# Side-chain swaps in a minibinder against a DUF424 protein

The target is a DUF424 domain-containing protein from Candidatus Marsarchaeota. Its site spans a set of strands rich in hydrophobic residues, the adjoining loops and a helical segment.

Target sequence: MNNNLSAQVYMKTHNINGKFIITLCDKELFENMNMRNKLKLNTNYFGGEIVDVDFALDNIKIGDFVTLVGPTVVKQALRRGLIKKRAIIHIAKNIEYAEVYNL

Starting binder sequence: NKEIDRKIKKLKKVIKYGDLDELQKAGAALLFSLKDNVKDKDDEESIKAKKKVKKLLKKARKKARQLFREMFKELLNN

Modelled complex:
């Protein structure tokens, strides 16, 4: 069943002193923020390429610091055991935030 | 440690004046510097530095949460 292939994120990588920051934001959340013209801040840190959430989460271990925003990416990271439930920060209704450290 | 002190000073400024992008990057840079320079040292100065950095990073996360909430509050109200 291929319906889960519609779950996508914006994935961006930053290099700081040879360390990688990976940012993941639910596609719909990022695009909704863009459409409401709130976005210069978000495109600097979040954004990048659209990828399937499974591809993104398969590859976050190359990141030294990972930021996750959105209910879909956070739920999937939780299901994979990449974060703990108590580490999830509820920013607003249906908007979750989490950080993953490989430090 | 001179590098950690510099990054603490920068993060303090970014908490007060920075945007979300600056805040997250400055926080990550301080974490990376702590890991590279101090993490496995047990002397008194290193313990004090770790504690100071932890406290500052908690403050930075609180500020980041505030900025995210403000951004998403406008999104939800449109």
């Amino acid at each position: 069943m291929n319906n889960n292939l519609s779950a996508q994120v914006y994935m961006k990588t930053h290099n700081i002193n040879g360390k990688f920051i990976i940012t993941l934001c639910d596609k719909e959340l990022f695009e909704n923020m863009n459409m409401r013209n709130k976005l210069k801040l978000n495109t600097n840190y979040f954004g990048g390429e659209i990828v399937d959430v499974d591809f993104a989460l398969d590859n976050i271990k190359i990141g030294d610091f990972v930021t996750l925003v959105g209910p879909t990416v956070v739920k999937q990271a939780l299901r994979r055991g990449l974060i703990k439930k108590r580490a999830i920060i509820h920013i607003a209704k249906n908007i979750e935030y989490a950080e993953v450290y490989n430090l | 440690n001179k590098e950690i002190d510099r990054k603490i000073k920068k993060l303090k400024k970014v908490i007060k004046y920075g945007d979300l992008d600056e805040l997250q990057k400055a926080g990550a840079a301080l974490l990376f510097s702590l890991k590279d320079n101090v993490k496995d040292k047990d002397d008194e100065e290193s313990i004090k530095a770790k504690k100071k950095v932890k406290k500052l990073l908690k403050k930075a996360r609180k500020k980041a949460r505030q900025l995210f909430r403000e951004m998403f509050k406008e999104l939800l109200n449109n």

The 78-residue minibinder meets this site with helices 2 and 3. All structures and binding effects described here are computed, not measured. Each variant is made from, and compared with, the best design so far, called the incumbent. Swaps always refer to binder residues.

## Helix 2 and the target's strands

Lys25Phe replaces a lysine lying against target His14 and Ile16. The predicted consequence for complex formation is a gain, and the variant becomes the incumbent. Phe25 keeps those neighbours and adds target Ile21, Asn44 and Tyr45, suggesting that a ring fills the space between strands and loop better than a flexible, charged chain.

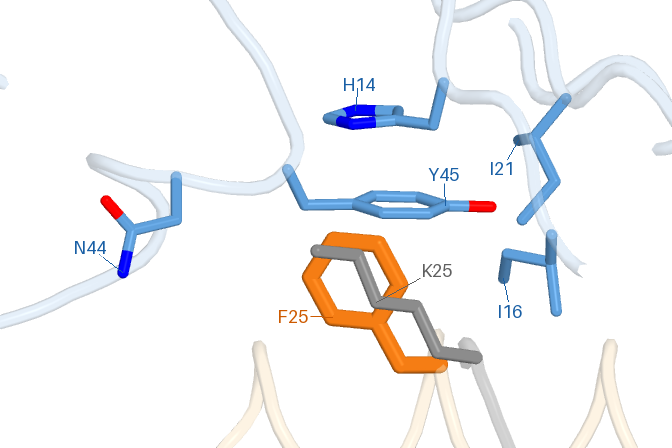
Lys25Phe, with the old side chain gray, the new one orange, and target His14, Ile16, Ile21, Asn44 and Tyr45 blue. The close-ups each come from a single predicted structure, whose polar contacts are dashed; only those that persist from model to model count as bonds in the text.

Phe32Arg exchanges a ring resting on target Lys19, Ile21, Asp64 and Phe65. Against the incumbent, the predicted hold is far looser, and Phe32 stays. The variant cannot be placed reliably on the target. Arginine probably suits the hydrophobic residues poorly and may be repelled by target Lys19.

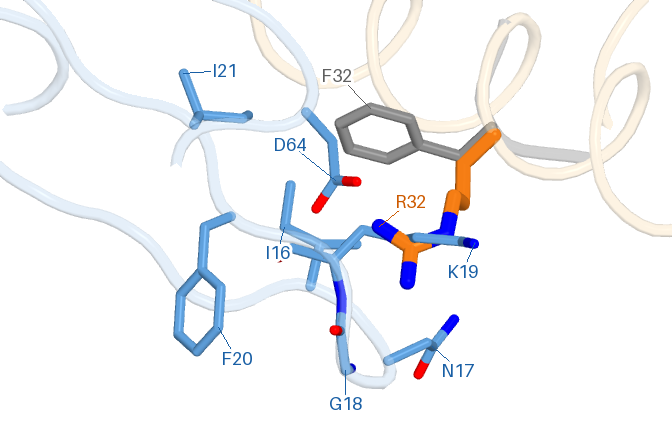
Phe32Arg laid onto the earlier pose, near target Lys19, Ile21 and Asp64.

## Contacts along both helices

Gly27Gln and Met71Ile come together; the glycine has no stable partner, while the methionine touches target Met33 and Leu41. This sequence is predicted to bind far more tightly, and both swaps are carried forward. Gln27 hydrogen-bonds to target Glu99, which loses its salt bridge to binder Arg61, and Ile71 meets target Met33 and Leu39. Binder Lys54 and Leu57 also reach target Leu103 and Tyr101, respectively. Broader packing may explain the gain, but neither swap can be credited alone.

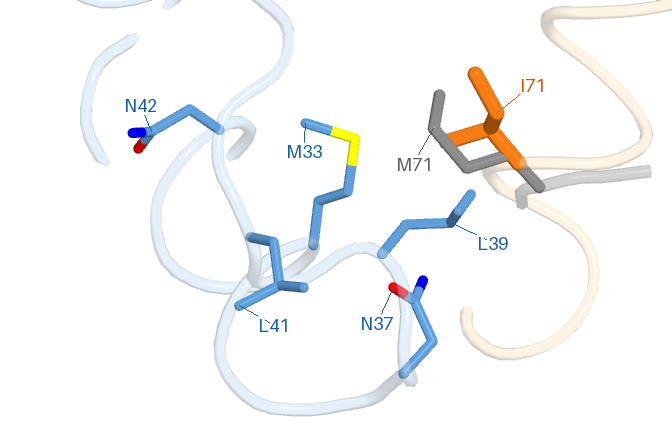
Met71Ile beside target Met33, Leu39 and Leu41.

Glu74Asp shortens a side chain that only grazes target Arg36. The variant is computed to roughly preserve affinity and is not adopted. Asp74 grazes the same residue, so length probably matters little at this peripheral contact.

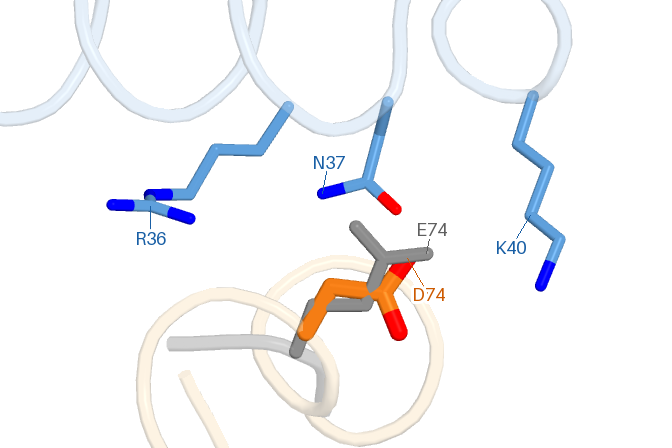
Glu74Asp near target Arg36, Asn37 and Lys40.

## Helix 2 and the flanking loops

Ala28Met and Asp36Glu alter an alanine set against target Ile21 and Phe65 and an aspartate salt-bridged to target Lys19. The modelled complex is strongly destabilized, and both swaps are discarded. Met28 finds no new partners, Glu36 loses the salt bridge, and binder Lys54 and Leu57 lose their packing. Crowding at position 28, a misplaced charge at 36, or both could be responsible.

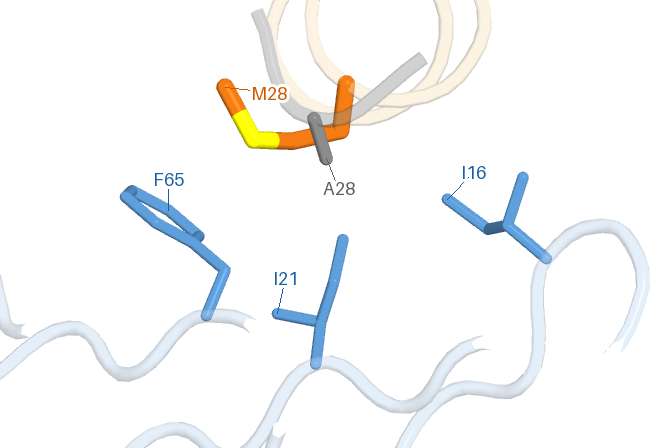
Ala28Met with target Ile16, Ile21 and Phe65.

Gln24Phe replaces a glutamine that touches target Tyr45 and hydrogen-bonds to target Glu99. The prediction is a gain in complex formation, making this variant the incumbent. Phe24 sits among target Tyr45, Phe46, Thr67 and Tyr97, and binder Arg61 gains a backbone hydrogen bond with that same Tyr97. Burying a ring in these largely aromatic surroundings appears to outweigh the lost polar bond.

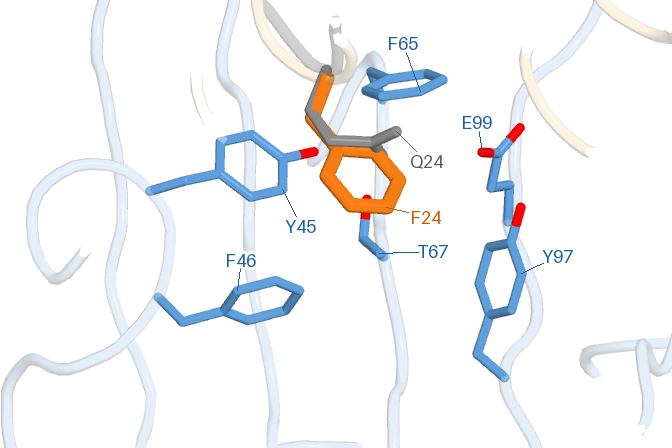
Gln24Phe among target Tyr45, Phe46, Thr67 and Tyr97.

Asp21Ser is paired with Leu34Met. The aspartate lies against target Tyr45 and hydrogen-bonds to its backbone, while the leucine brushes target Leu103. The predicted hold is neither appreciably firmer nor looser, so the incumbent stands. Ser21 bonds instead to the backbone of target Asn42, and Met34 settles against target Leu103. One polar link to the loop may simply substitute for another.

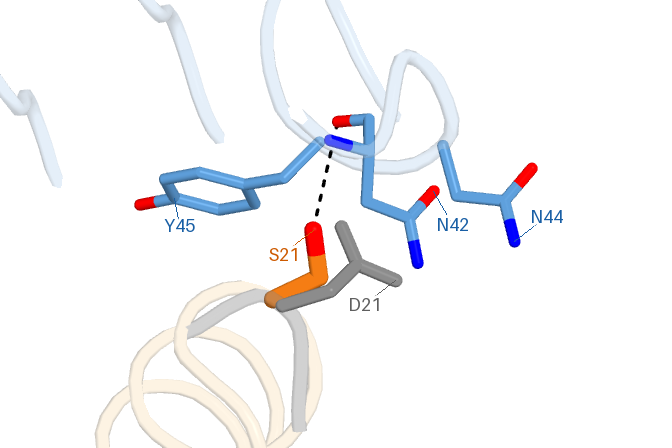
Asp21Ser beside target Asn42, Asn44 and Tyr45.

Phe24Gln and Leu31Phe change the ring among target Tyr45, Phe46, Thr67 and Tyr97, and a leucine on target Phe65, Tyr101 and Leu103. The sequence is predicted to bind more loosely and is set aside. Gln24 regains its bond to target Glu99 but keeps only Tyr45 as a packing partner, while Phe31 adds target Asn102. The earlier comparison at position 24 points to the missing ring as a cause, leaving the effect of Phe31 unresolved.

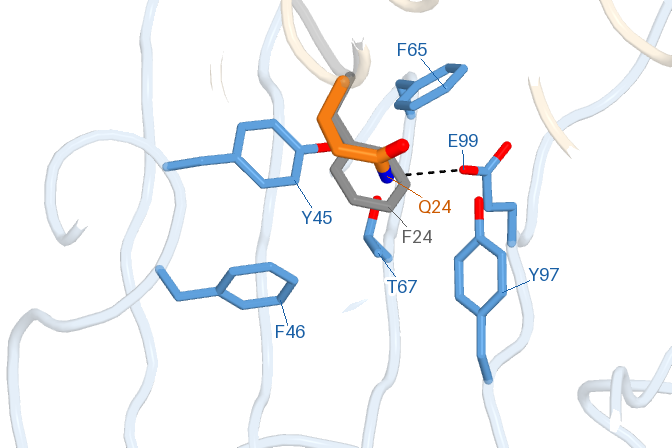
Phe24Gln with target Tyr45, Phe46, Tyr97 and Glu99.

Phe32Gly removes the side chain that meets target Lys19, Ile21, Asp64 and Phe65. Computed affinity falls sharply, and Phe32 is retained. Glycine merely skims target Lys19, and binder Phe25 loses touch with target Ile21. Together with the arginine variant, this suggests that the patch needs a large hydrophobic cover; glycine may also weaken the helix.

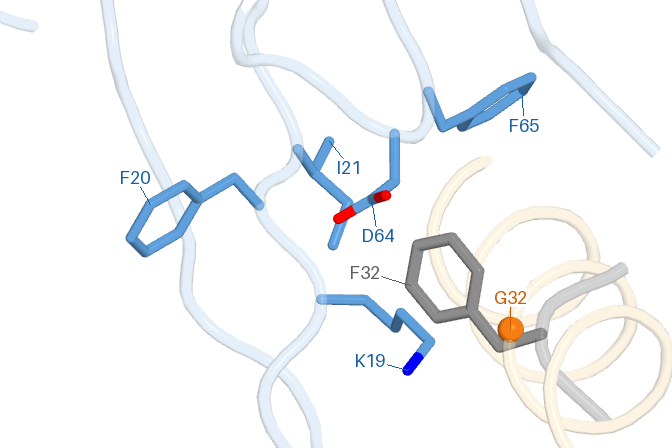
Phe32Gly opposite target Lys19, Ile21, Asp64 and Phe65.

## The rim of the interface

Leu75Met alters a leucine that contacts target Asn32, Met33 and Arg36, with a backbone hydrogen bond to the last. The modelled complex is essentially unaffected, and the swap is not kept. Met75 has the same neighbours without the hydrogen bond, as might be expected of a similarly sized nonpolar residue.

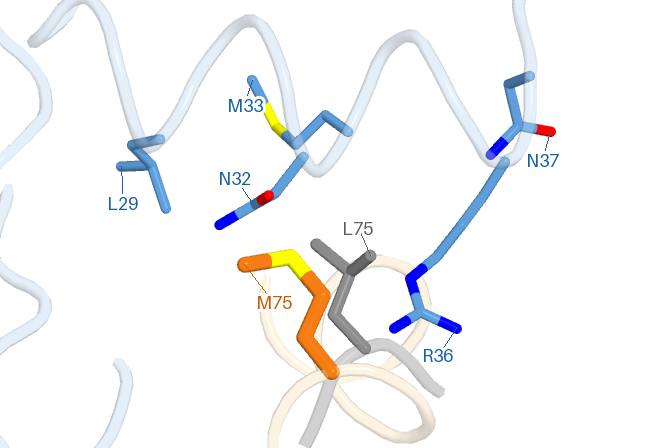
Leu75Met beside target Asn32, Met33 and Arg36.

Leu75Gln puts a polar amide in place of the same leucine on the target's helical segment. Predicted binding is about as tight as before, and leucine stays. Gln75 retains only target Met33, which implies that the other contacts contribute little.

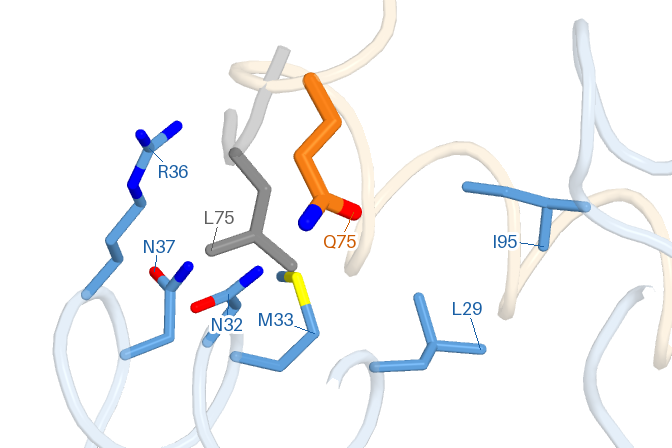
Leu75Gln near target Leu29, Asn32, Met33 and Arg36.

Asp21Glu lengthens the acid bonded to the backbone of target Tyr45. The variant is predicted to be roughly affinity-preserving and does not displace the incumbent. Glu21 moves to target Asn42 and Asn44, so the original hydrogen bond seems dispensable when a polar group still faces the loop.

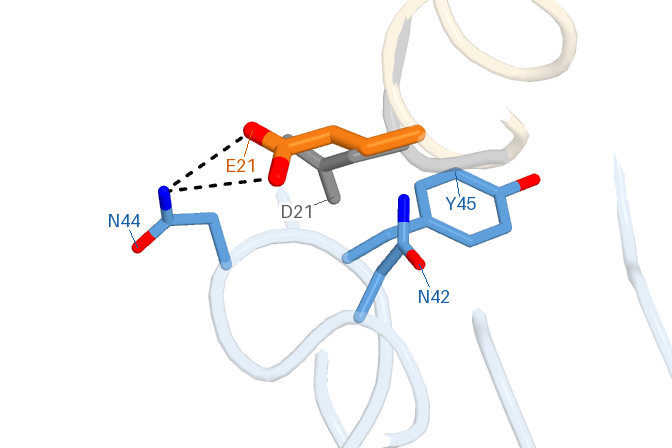
Asp21Glu with target Asn42, Asn44 and Tyr45.

Asp21Leu trades that aspartate at target Tyr45 for a nonpolar residue of similar shape. When it is modelled, the complex is greatly destabilized, and Asp21 remains. No dependable binding geometry emerges, so contacts cannot explain the loss. Since serine and glutamate are tolerated, the position plausibly needs polarity beside the loop's asparagines and exposed backbone.

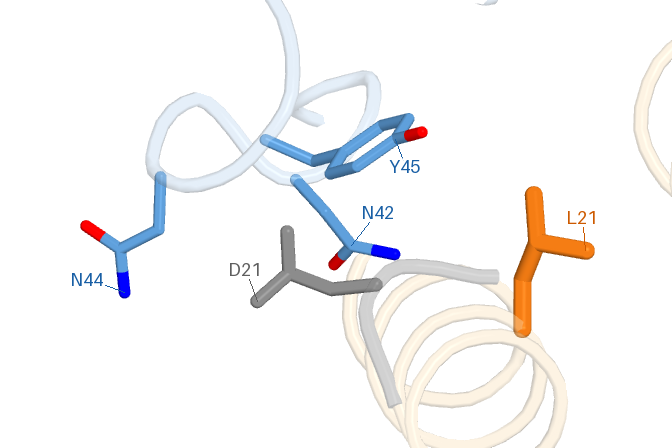
Asp21Leu laid onto the earlier pose, beside target Asn42, Asn44 and Tyr45.

## Helix 2 and the far end of helix 3

Gln27Met accompanies Phe72Leu. In the incumbent, the glutamine leans on target Phe65, and the phenylalanine on target Leu29, Met33, Ile91 and Ile95. The prediction shows no real difference in complex formation, and neither swap is adopted. Met27 makes only glancing contact with target Phe65 and Glu99, while Leu72 keeps target Met33 and Ile95. Leucine may supply enough hydrophobic surface, though a new salt bridge from binder Lys35 to target Asp64 could be compensating.

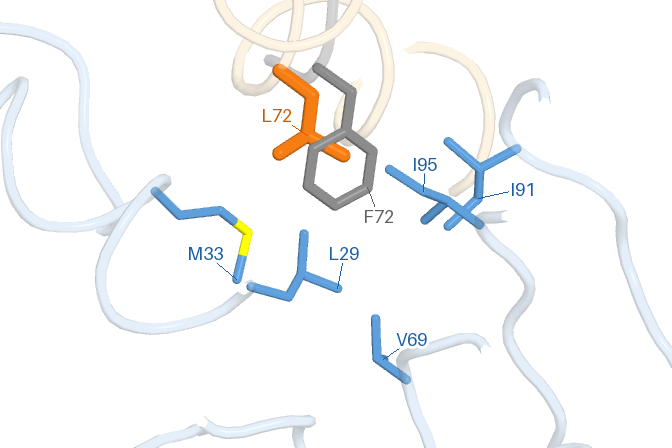
Phe72Leu among target Leu29, Met33, Ile91 and Ile95.

Phe25Glu and Glu74Ile replace the ring on target His14, Ile21 and Tyr45 and an acid just within reach of target Arg36 and Leu39. The predicted hold is far looser than the incumbent's, and the pair is dropped. Glu25 has no lasting contact, and binder Asp21 loses its bond to target Tyr45, although Ile74 now meets target Lys38 and Leu39. The loss of aromatic packing is the likelier cause, but it is not isolated.

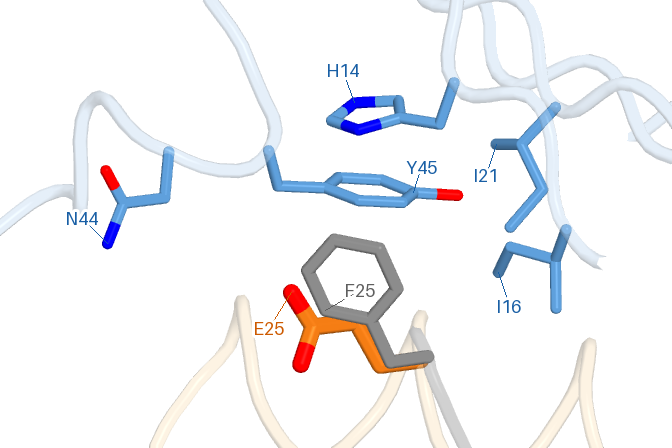
Phe25Glu facing target His14, Ile21 and Tyr45.

Phe25Gln and Leu75Phe change that same ring along with the leucine on target Asn32, Met33 and Arg36. This sequence is expected to bind far more loosely and is not carried forward. Gln25 scarcely reaches target Tyr45, Phe75 keeps only target Arg36, and binder Ile71 leaves target Met33. The result is consistent with a need for hydrophobic bulk at position 25, though Phe75 may share the blame.

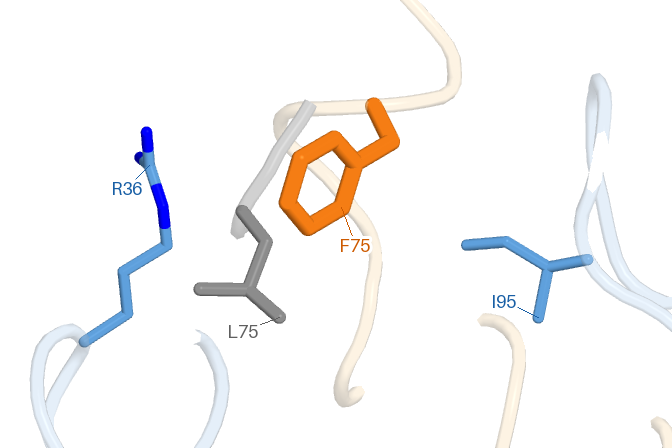
Leu75Phe near target Arg36 and Ile95, with the old binder laid onto the new pose.

## Helix 3 along the target's helix and strand edge

Leu75His substitutes a polar ring for the leucine on target Asn32, Met33 and Arg36. Computed affinity is about the same, and the incumbent is kept. His75 contacts only target Arg36, again suggesting that this position bears little of the load.

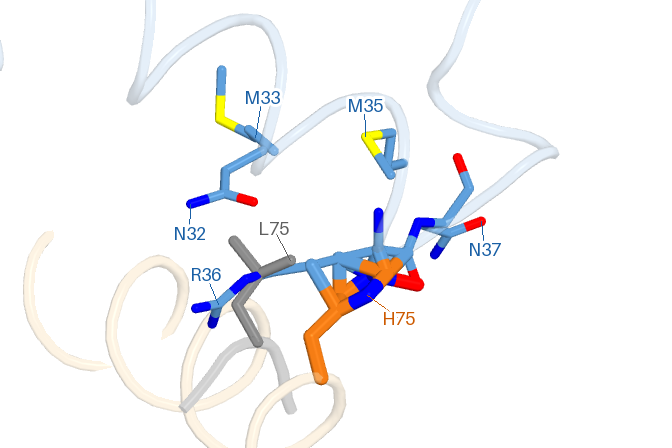
Leu75His beside target Asn32, Met33 and Arg36.

Arg65Gln removes the charge from a residue that lies on target Ile89 and hydrogen-bonds to the backbone of target His90. The modelled complex is about equally stable, and Arg65 stays. Gln65 reproduces both interactions, so the charge itself appears unnecessary.

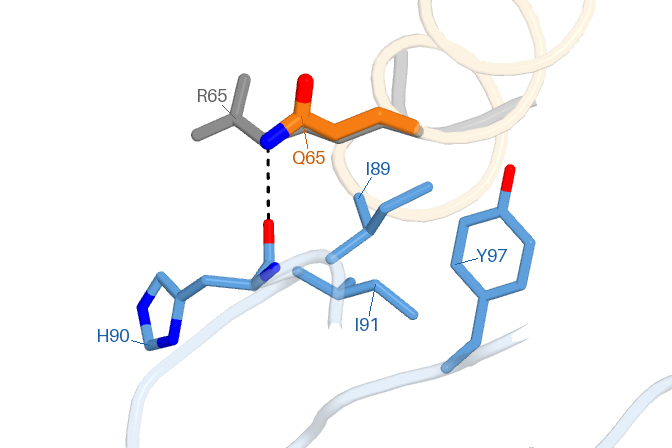
Arg65Gln with target Ile89, His90, Ile91 and Tyr97.

## The interface as a whole

The best design carries Gln24Phe, Lys25Phe, Gly27Gln and Met71Ile. It is predicted to bind far better than the start, and its interface is modelled with confidence.

Final binder sequence: NKEIDRKIKKLKKVIKYGDLDELFFAQAALLFSLKDNVKDKDDEESIKAKKKVKKLLKKARKKARQLFREIFKELLNN

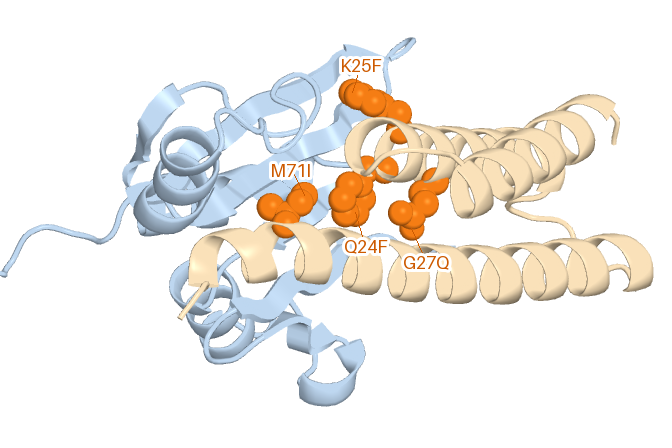
The final complex, with the target pale blue, the binder pale orange and side chains that differ from the start as orange spheres.

The predictions favor an aromatic face on binder helix 2: Phe24 among target Tyr45, Phe46 and Tyr97, Phe25 against target His14, Ile21 and Tyr45, and Phe32 over target Ile21 and Phe65. They also favor a small Ala28 with Asp36 reaching target Lys19, and Gln27 with Ile71, although the evidence supports these only as pairs. Binder position 21 does best with a polar side chain toward the target's loop.

On helix 3, Phe68 and Phe72 cover hydrophobic surface around target Ile91; the former is untested, and the latter accepts leucine in a paired swap. Positions 65 and 74 tolerate modest polar changes, and position 75 accepts several chemistries, all without predicted gain. The changes to avoid, by these predictions, are leucine at 21, enlarging 28 and 36 together, and giving up the rings of helix 2 for polar, charged or absent side chains.